Researcher: The target is an ABM domain-containing protein from Actinomycetes.

Target sequence: MSEVIVVATISPKPGEEQAVRDAVLKAIPQVHDEPGCGKYALHEATGDSTDLVMIERWESTEALATHGSAPALTELGKAIGGLLAGPLDVRTFTAVPAGQDDKGAI

Starting nanobody: EVQLVESGGGLVQPGGSLTLSCAASGFDFSEFLLAWYRQAPGKKRELVAFINPRGMAIYMDSVKGRFTISRDNAKNSVYLQMNSLRAEDTAVYYCAALKRDSTEFSWGQGTLVTVSS

A model of the two together, with the target as the first chain:
């Protein structure tokens, strides 16, 4: 099965930025323990945007689907449901590895 | 015992639309992640989209913007609305359900979608 890369953009409502950020940070250690989680790393926009971006690597689409029903994401959804300006923007990708192993793929 | 039955497959022209349905019996969908997979001739089965119990949907990038997954827990059903169909969407489409705290999907028998002029 092919690894899948996910880029998820999380956009908090005005005034909810810290609550959303804190809830996401709380979920991370649990997600790291999930089967097939290769990477789950939170990022902040560098400008005026309050968007958060999760960059993820899952060993398979089955691992990603299992994550979708796992306790960490269920708890996160309860915590932030209603605090977001819009739906999550989730994009998926297949890696195109190139060059040095540690630089050409995430 | 979980039984999943897909319907709605058929022949459609490129650019057309089709709605797939999957009905379950023997269990309550409300705590399940529901998914559509597809298998083109000579290919491995691949995920198309899933929707978790809370209604969060994730789509593989090849179908995002064209396909919509939805669920109706009262009818124990999951749907896949397919728009702007392309020849590469031709496949047998399978409904799948994953119980919370499980790593094994239950599978339907599949429904064929053919996109051809």
């Amino acid at each position: 099965m092919s690894e899948v890369i996910v880029v998820a953009t999380i956009s908090p409502k005005p005034g909810e930025e810290q609550a959303v950020r804190d809830a996401v940070l709380k979920a991370i250690p649990q997600v790291h323990d999930e089967p097939g989680c290769g990477k789950y790393a939170l990022h902040e926009a560098t400008g005026d945007s309050t968007d958060l971006v999760m960059i993820e690597r899952w060993e398979s689409t089955e691992a990603l689907a299992t994550h979708g029903s796992a306790p960490a994401l269920t708890e996160l959804g309860k915590a932030i449901g209603g605090l977001l300006a819009g739906p999550l923007d989730v994009r998926t990708f297949t890696a195109v590895p190139a060059g040095q192993d540690d630089k050409g793929a995430i | 015992e979980v039984q999943l039955v897909e319907s709605g497959g058929g022949l459609v022209q490129p650019g057309g639309s089709l709605t797939l349905s999957c009905a379950a019996s023997g269990f309550d969908f409300s705590e399940f992640l529901l998914a559509w997979y597809r298998q083109a001739p000579g290919k491995k089965r691949e995920l198309v989209a899933f929707i978790n119990p809370r209604g969060m949907a994730i789509y593989m990038d090849s179908v995002k913007g064209r396909f919509t997954i939805s669920r109706d827990n009262a009818k124990n059903s999951v749907y896949l609305q397919m728009n702007s169909l392309r020849a590469e969407d031709t496949a047998v489409y399978y409904c799948a359900a994953l119980k919370r705290d499980s790593t094994e999907f239950s599978w339907g028998q599949g429904t064929l979608v053919t996109v051809s002029s």

Modeller: Every structure and binding outcome here is computed, not measured.

Researcher: Numbering sequentially along each chain, what's the verdict on R54K+I58M+Y59R, in the binder's CDR2?

Modeller: Unfavorable: predicted binding is weaker. Neither this variant nor the starting design has a reliable pose, so contacts can't explain why. The start remains the incumbent, our best design so far.

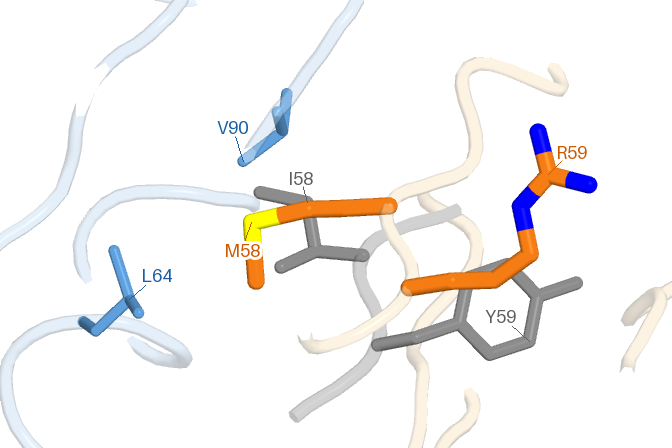
I58M and Y59R are shown with target L64 and V90, with old side chains gray, new ones orange and target residues blue. Each close-up shows one of several predicted models, with close polar atoms joined by dashes; the description keeps to bonds found in a majority of the models.

Researcher: Would you keep or drop N52Y, also in CDR2?

Modeller: Drop it; predicted binding suffers. A small amide becomes a bulky aromatic, but with the docking uncertain, I can't say what it meets.

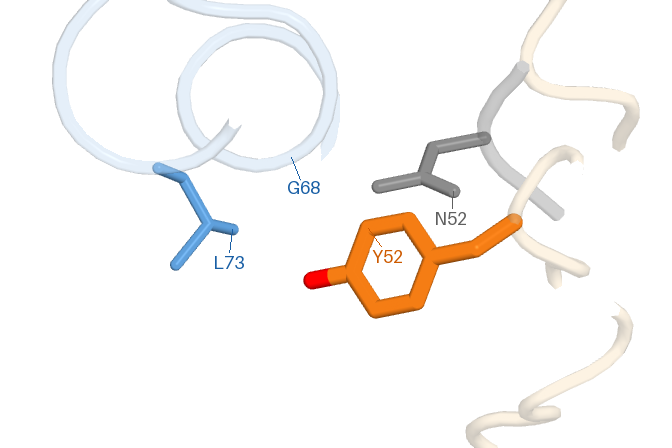
N52Y is shown with target G68 and L73.

Researcher: How would binding shift with F50I+I58N in CDR2 plus S102A in CDR3?

Modeller: It is predicted to weaken. F50I+I58N+S102A removes an aromatic ring, makes a hydrophobic position polar and deletes a hydroxyl. No dependable pose shows which matters.

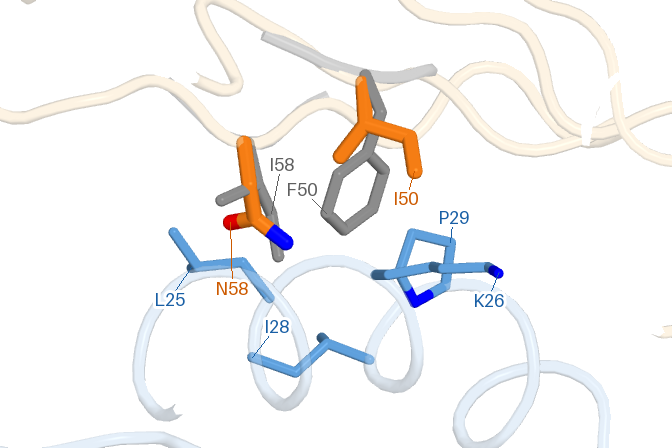
F50I and I58N are shown with target L25, K26, I28 and P29, the old binder overlaid on the new pose.

Researcher: Before I order L33I, in CDR1, does it hurt binding?

Modeller: Yes, modelled binding suffers, although only the side chain's branch point moves. The binder's placement is still too uncertain to offer a reason.

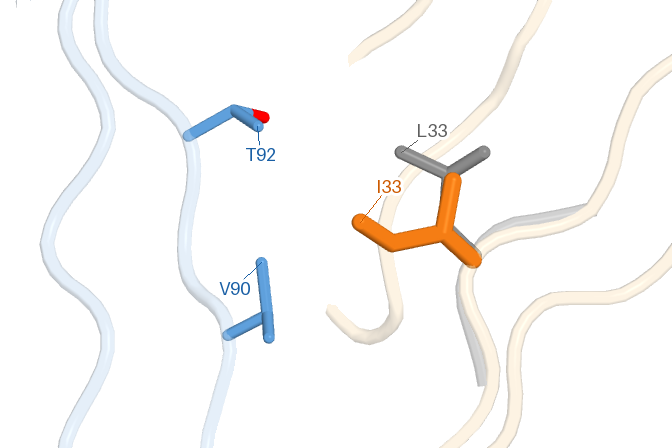
L33I is shown with target V90 and T92, the old binder overlaid on the new pose.

Researcher: Is binding enhanced by L33N+R54E+F105M, one substitution in each CDR?

Modeller: No, it's diminished in the prediction. A leucine turns polar, a charge reverses and a ring disappears, with no trustworthy contacts to interpret. The starting design stays.

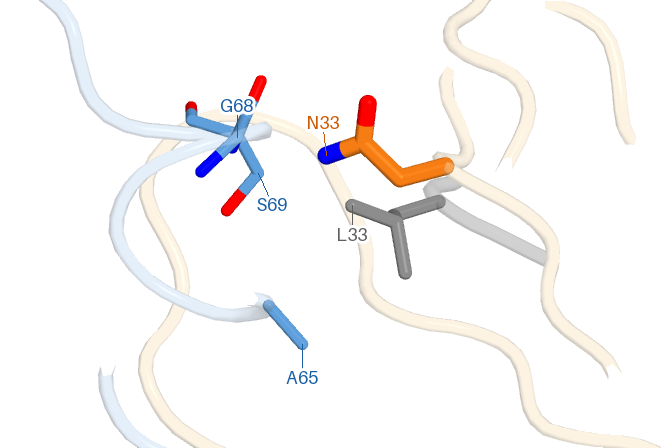
L33N is shown with target A65, G68 and S69.

Researcher: What's the verdict on R54V+R100E, in CDR2 and CDR3?

Modeller: Favorable: predicted binding is stronger, and a well-defined pose appears. Binder V54 rests against target K78, while binder E100 grazes target S69, P71 and T74. Removing positive charge near that lysine may help, although R54E also removed it and lost in different company. Neither substitution can take sole credit, and both enter the new incumbent.

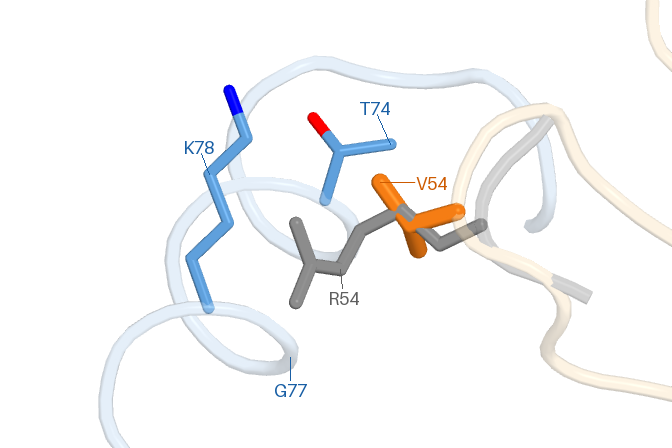
R54V is shown with target T74, G77 and K78.

Researcher: Would you keep or drop F105E, in CDR3?

Modeller: Drop it; predicted binding suffers badly. Binder F105 only brushes target E62 and A65, yet the variant loses its defined pose. A carboxylate beside that target glutamate plausibly causes repulsion, so even a light contact can constrain the chemistry.

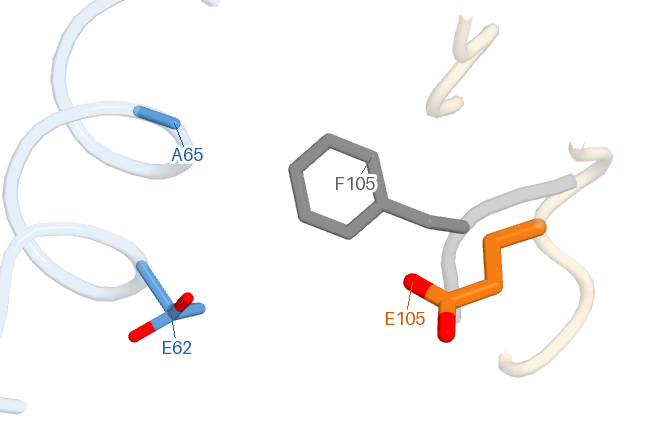
F105E is overlaid on the earlier pose, with target E62 and A65.

Researcher: How would binding shift with L33K+F50I?

Modeller: It is expected to weaken sharply. In the incumbent, L33 lies against target A65, G68 and S69, and F50 against target L64, A65 and G68. The variant has no reliable placement. This largely small-sided helical patch probably needs broad nonpolar cover, which a charged lysine and a smaller isoleucine supply poorly.

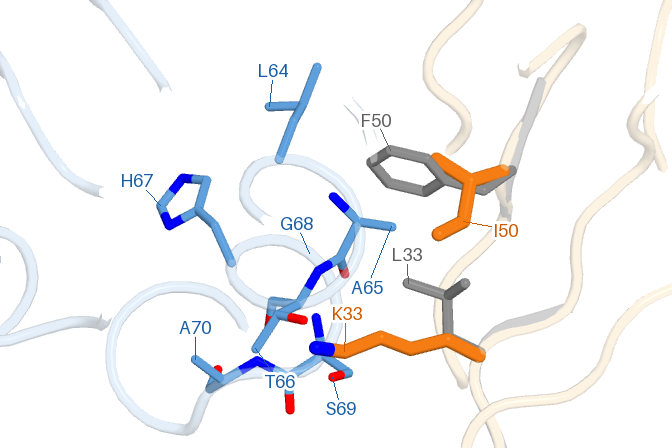
L33K and F50I are overlaid on the earlier pose, with target L64 through A70.

Researcher: Does L33F+N52H+M56L, across CDR1 and CDR2, hurt binding?

Modeller: Yes, severely in the prediction, and the docking becomes uncertain. Besides the L33 packing, the incumbent has N52 hydrogen-bonded to the target's G68 backbone and M56 against target L73 and L88. Rings at binder positions 33 and 52 may crowd this close approach, but the three effects aren't separable.

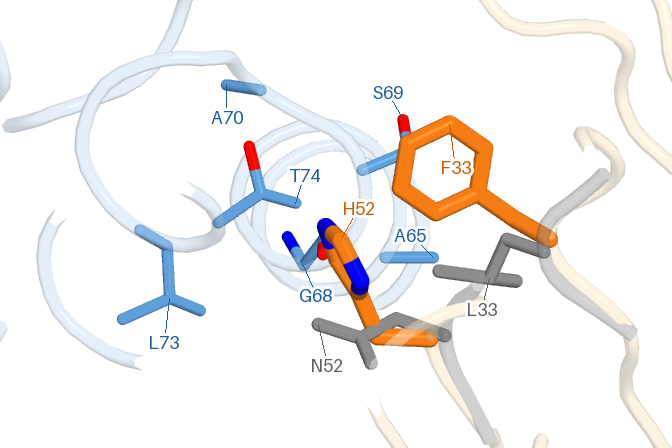
L33F and N52H are overlaid on the earlier pose, with target A65, G68, S69 and L73.

Researcher: Is binding enhanced by L33T+L98T+F105Y, in CDR1 and CDR3?

Modeller: No, predicted binding is diminished. Binder T33 trades leucine's packing for hydrogen bonds to target S69, and binder Y105 bonds to target T66 and the E62 backbone. Binder T98 still skims target T66 and S69 but no longer A65. Elsewhere, binder N52 and P53 gain packing, while M56 loses target L73. The new hydrogen bonds may not repay the lost hydrophobic contact, since polar groups must shed water to form them.

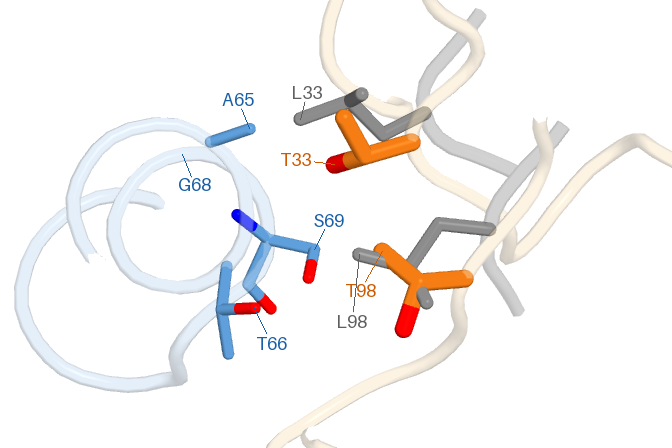
L33T and L98T are shown with target A65, T66, G68 and S69.

Researcher: What's the verdict on I58V, in CDR2?

Modeller: Favorable: computed binding is stronger, so it joins the incumbent. Both side chains sit against target V90, so the contacts don't explain the gain. Valine, one carbon smaller, may simply fit more comfortably.

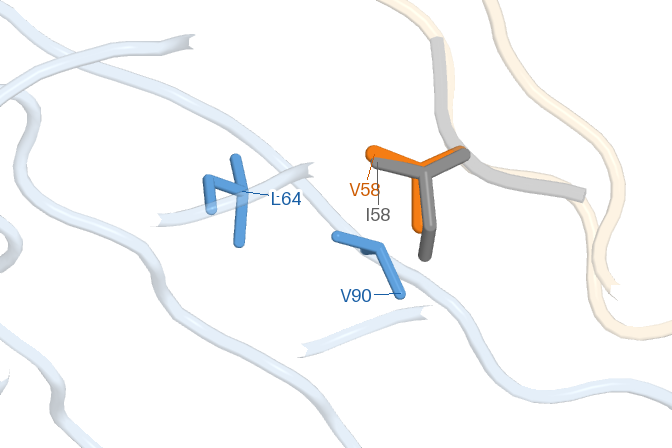
I58V is shown with target L64 and V90.

Researcher: Would you keep or drop V54T?

Modeller: Either way; predicted binding hardly shifts. Valine leans on target K78, whereas the similarly shaped threonine leans on target T74. The position seems to tolerate a hydroxyl without benefiting. The incumbent retains V54.

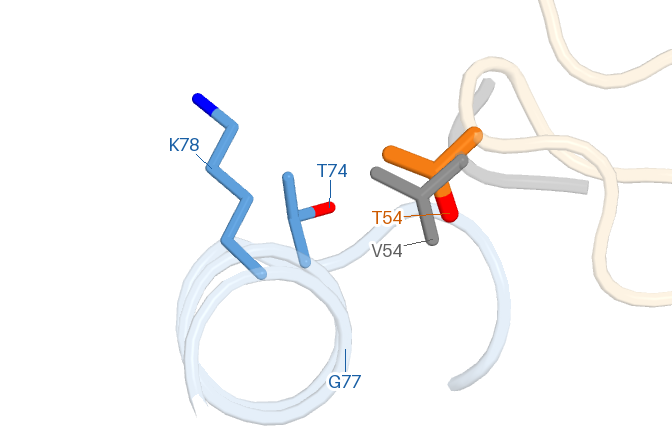
V54T is shown with target T74, G77 and K78.

Researcher: How would binding shift with P53Q, next door in CDR2?

Modeller: It is predicted to strengthen greatly. Proline makes no lasting target contact, while glutamine hydrogen-bonds to the target's S69 backbone and nestles against S69 and T74. Its reach and amide probably explain the gain, though freeing the loop from proline could contribute. This variant becomes the incumbent.

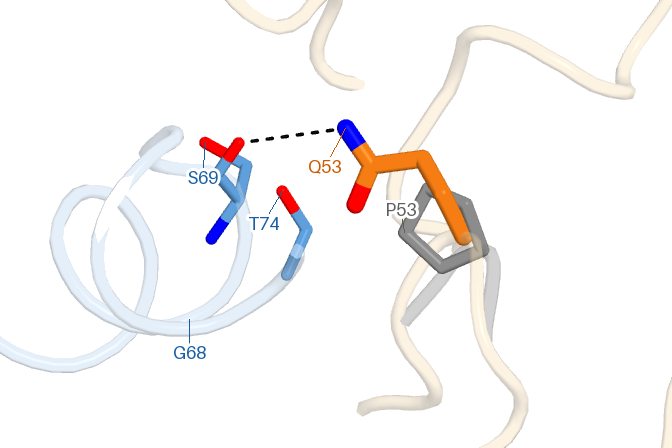
P53Q is shown with target G68, S69 and T74.

Researcher: Before I order F50Y+L98N+K99R, in CDR2 and CDR3, does it hurt?

Modeller: Yes, modelled binding suffers greatly. Binder Y50 keeps phenylalanine's partners, N98 turns a light touch into a hydrogen bond with target S69, and R99 grazes that serine as lysine did. Binder Y37 and F105 gain packing against target E62, but binder Q53 loses its packing with target T74, and binder K64 with target R91. The binder may be shifting unfavorably, though no single substitution can be blamed.

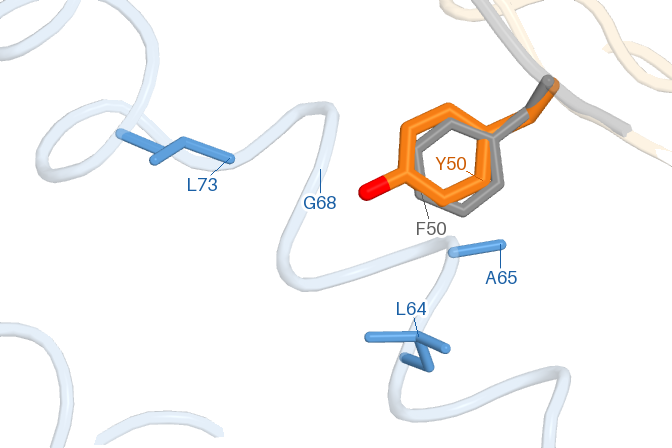
F50Y is shown with target L64, A65, G68 and L73.

Researcher: Is binding enhanced by D28A+L34M+M56I, in CDR1 and CDR2?

Modeller: Yes, it's enhanced in the prediction, and all three carry forward. Binder positions 28 and 34 have no steady target contact before or after. Binder I56 meets target L73 and L88 as methionine did, and V54 gains contact with target G77. The stiffer isoleucine may suit those leucines, but indirect CDR1 effects are also possible.

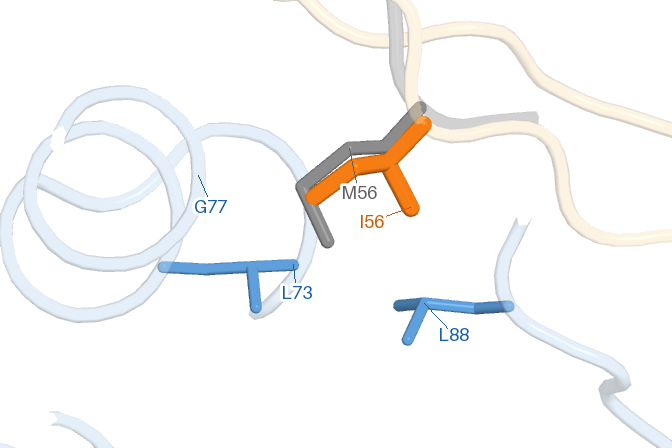
M56I is shown with target L73, G77 and L88.

Researcher: What's the verdict on N52D+Y59V+L98D, in CDR2 and CDR3?

Modeller: Unfavorable: predicted binding is far weaker, with no dependable pose. In the incumbent, N52 bonds to the target's G68 backbone, Y59 brushes target T92, and L98 now rests on target A65 and S69. Aspartate lacks asparagine's hydrogen-bond donor, and at position 98 it puts charge into a nonpolar contact. Either could be costly, and Y59V may contribute.

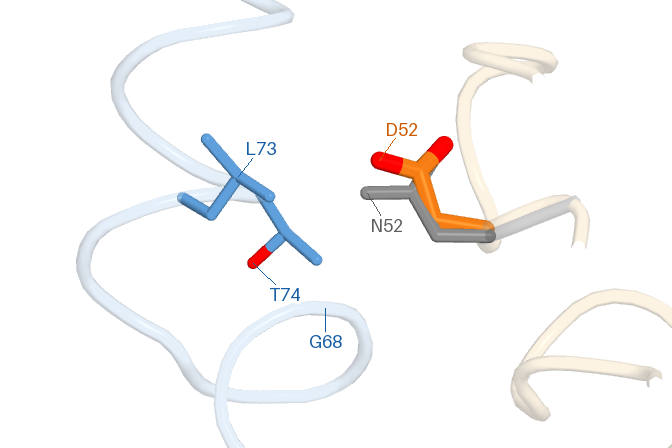
N52D is overlaid on the earlier pose, with target G68, L73 and T74.

Researcher: Which design is best overall?

Modeller: The incumbent carrying D28A+L34M+P53Q+R54V+M56I+I58V+R100E, which is predicted to bind far better than the start, with a confidently modelled interface.

Final sequence: EVQLVESGGGLVQPGGSLTLSCAASGFAFSEFLMAWYRQAPGKKRELVAFINQVGIAVYMDSVKGRFTISRDNAKNSVYLQMNSLRAEDTAVYYCAALKEDSTEFSWGQGTLVTVSS

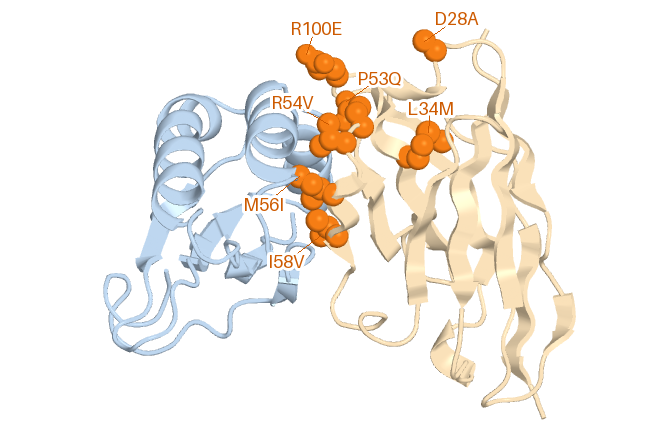
The final complex shows the target in pale blue and the binder in pale orange, with side chains that differ from the start as orange spheres.

Researcher: What does this target want from a binder?

Modeller: The predictions favor nonpolar cover over the target's helical stretch from T61 to S69, supplied by binder L33, L47, F50, L98 and F105. Beside it, they favor neutral amides, binder N52 and Q53, bonding to the backbone of target G68 and S69. P53Q is the largest gain traceable to one substitution.

Compact, branched side chains suit the rest of CDR2: V54 against target T74, G77 and K78, I56 against target L73 and L88, and V58 against target V90. Threonine serves about as well at 54.

The framework meets the target's strand, with salt bridges from binder D61 to target R91 and binder K64 to target D89, and binder M60 against target T92. In CDR3, E100 and D101 rest on target P71. No variant isolates these contacts.

The predictions disfavor an acid at binder 105, isoleucine at 33 and tyrosine at 52. More broadly, every variant replacing binder L33, F50, N52, L98 or F105 fares worse, though mostly alongside other substitutions. They favor adding a hydrogen bond from an unengaged position over giving up a hydrophobic contact to get one.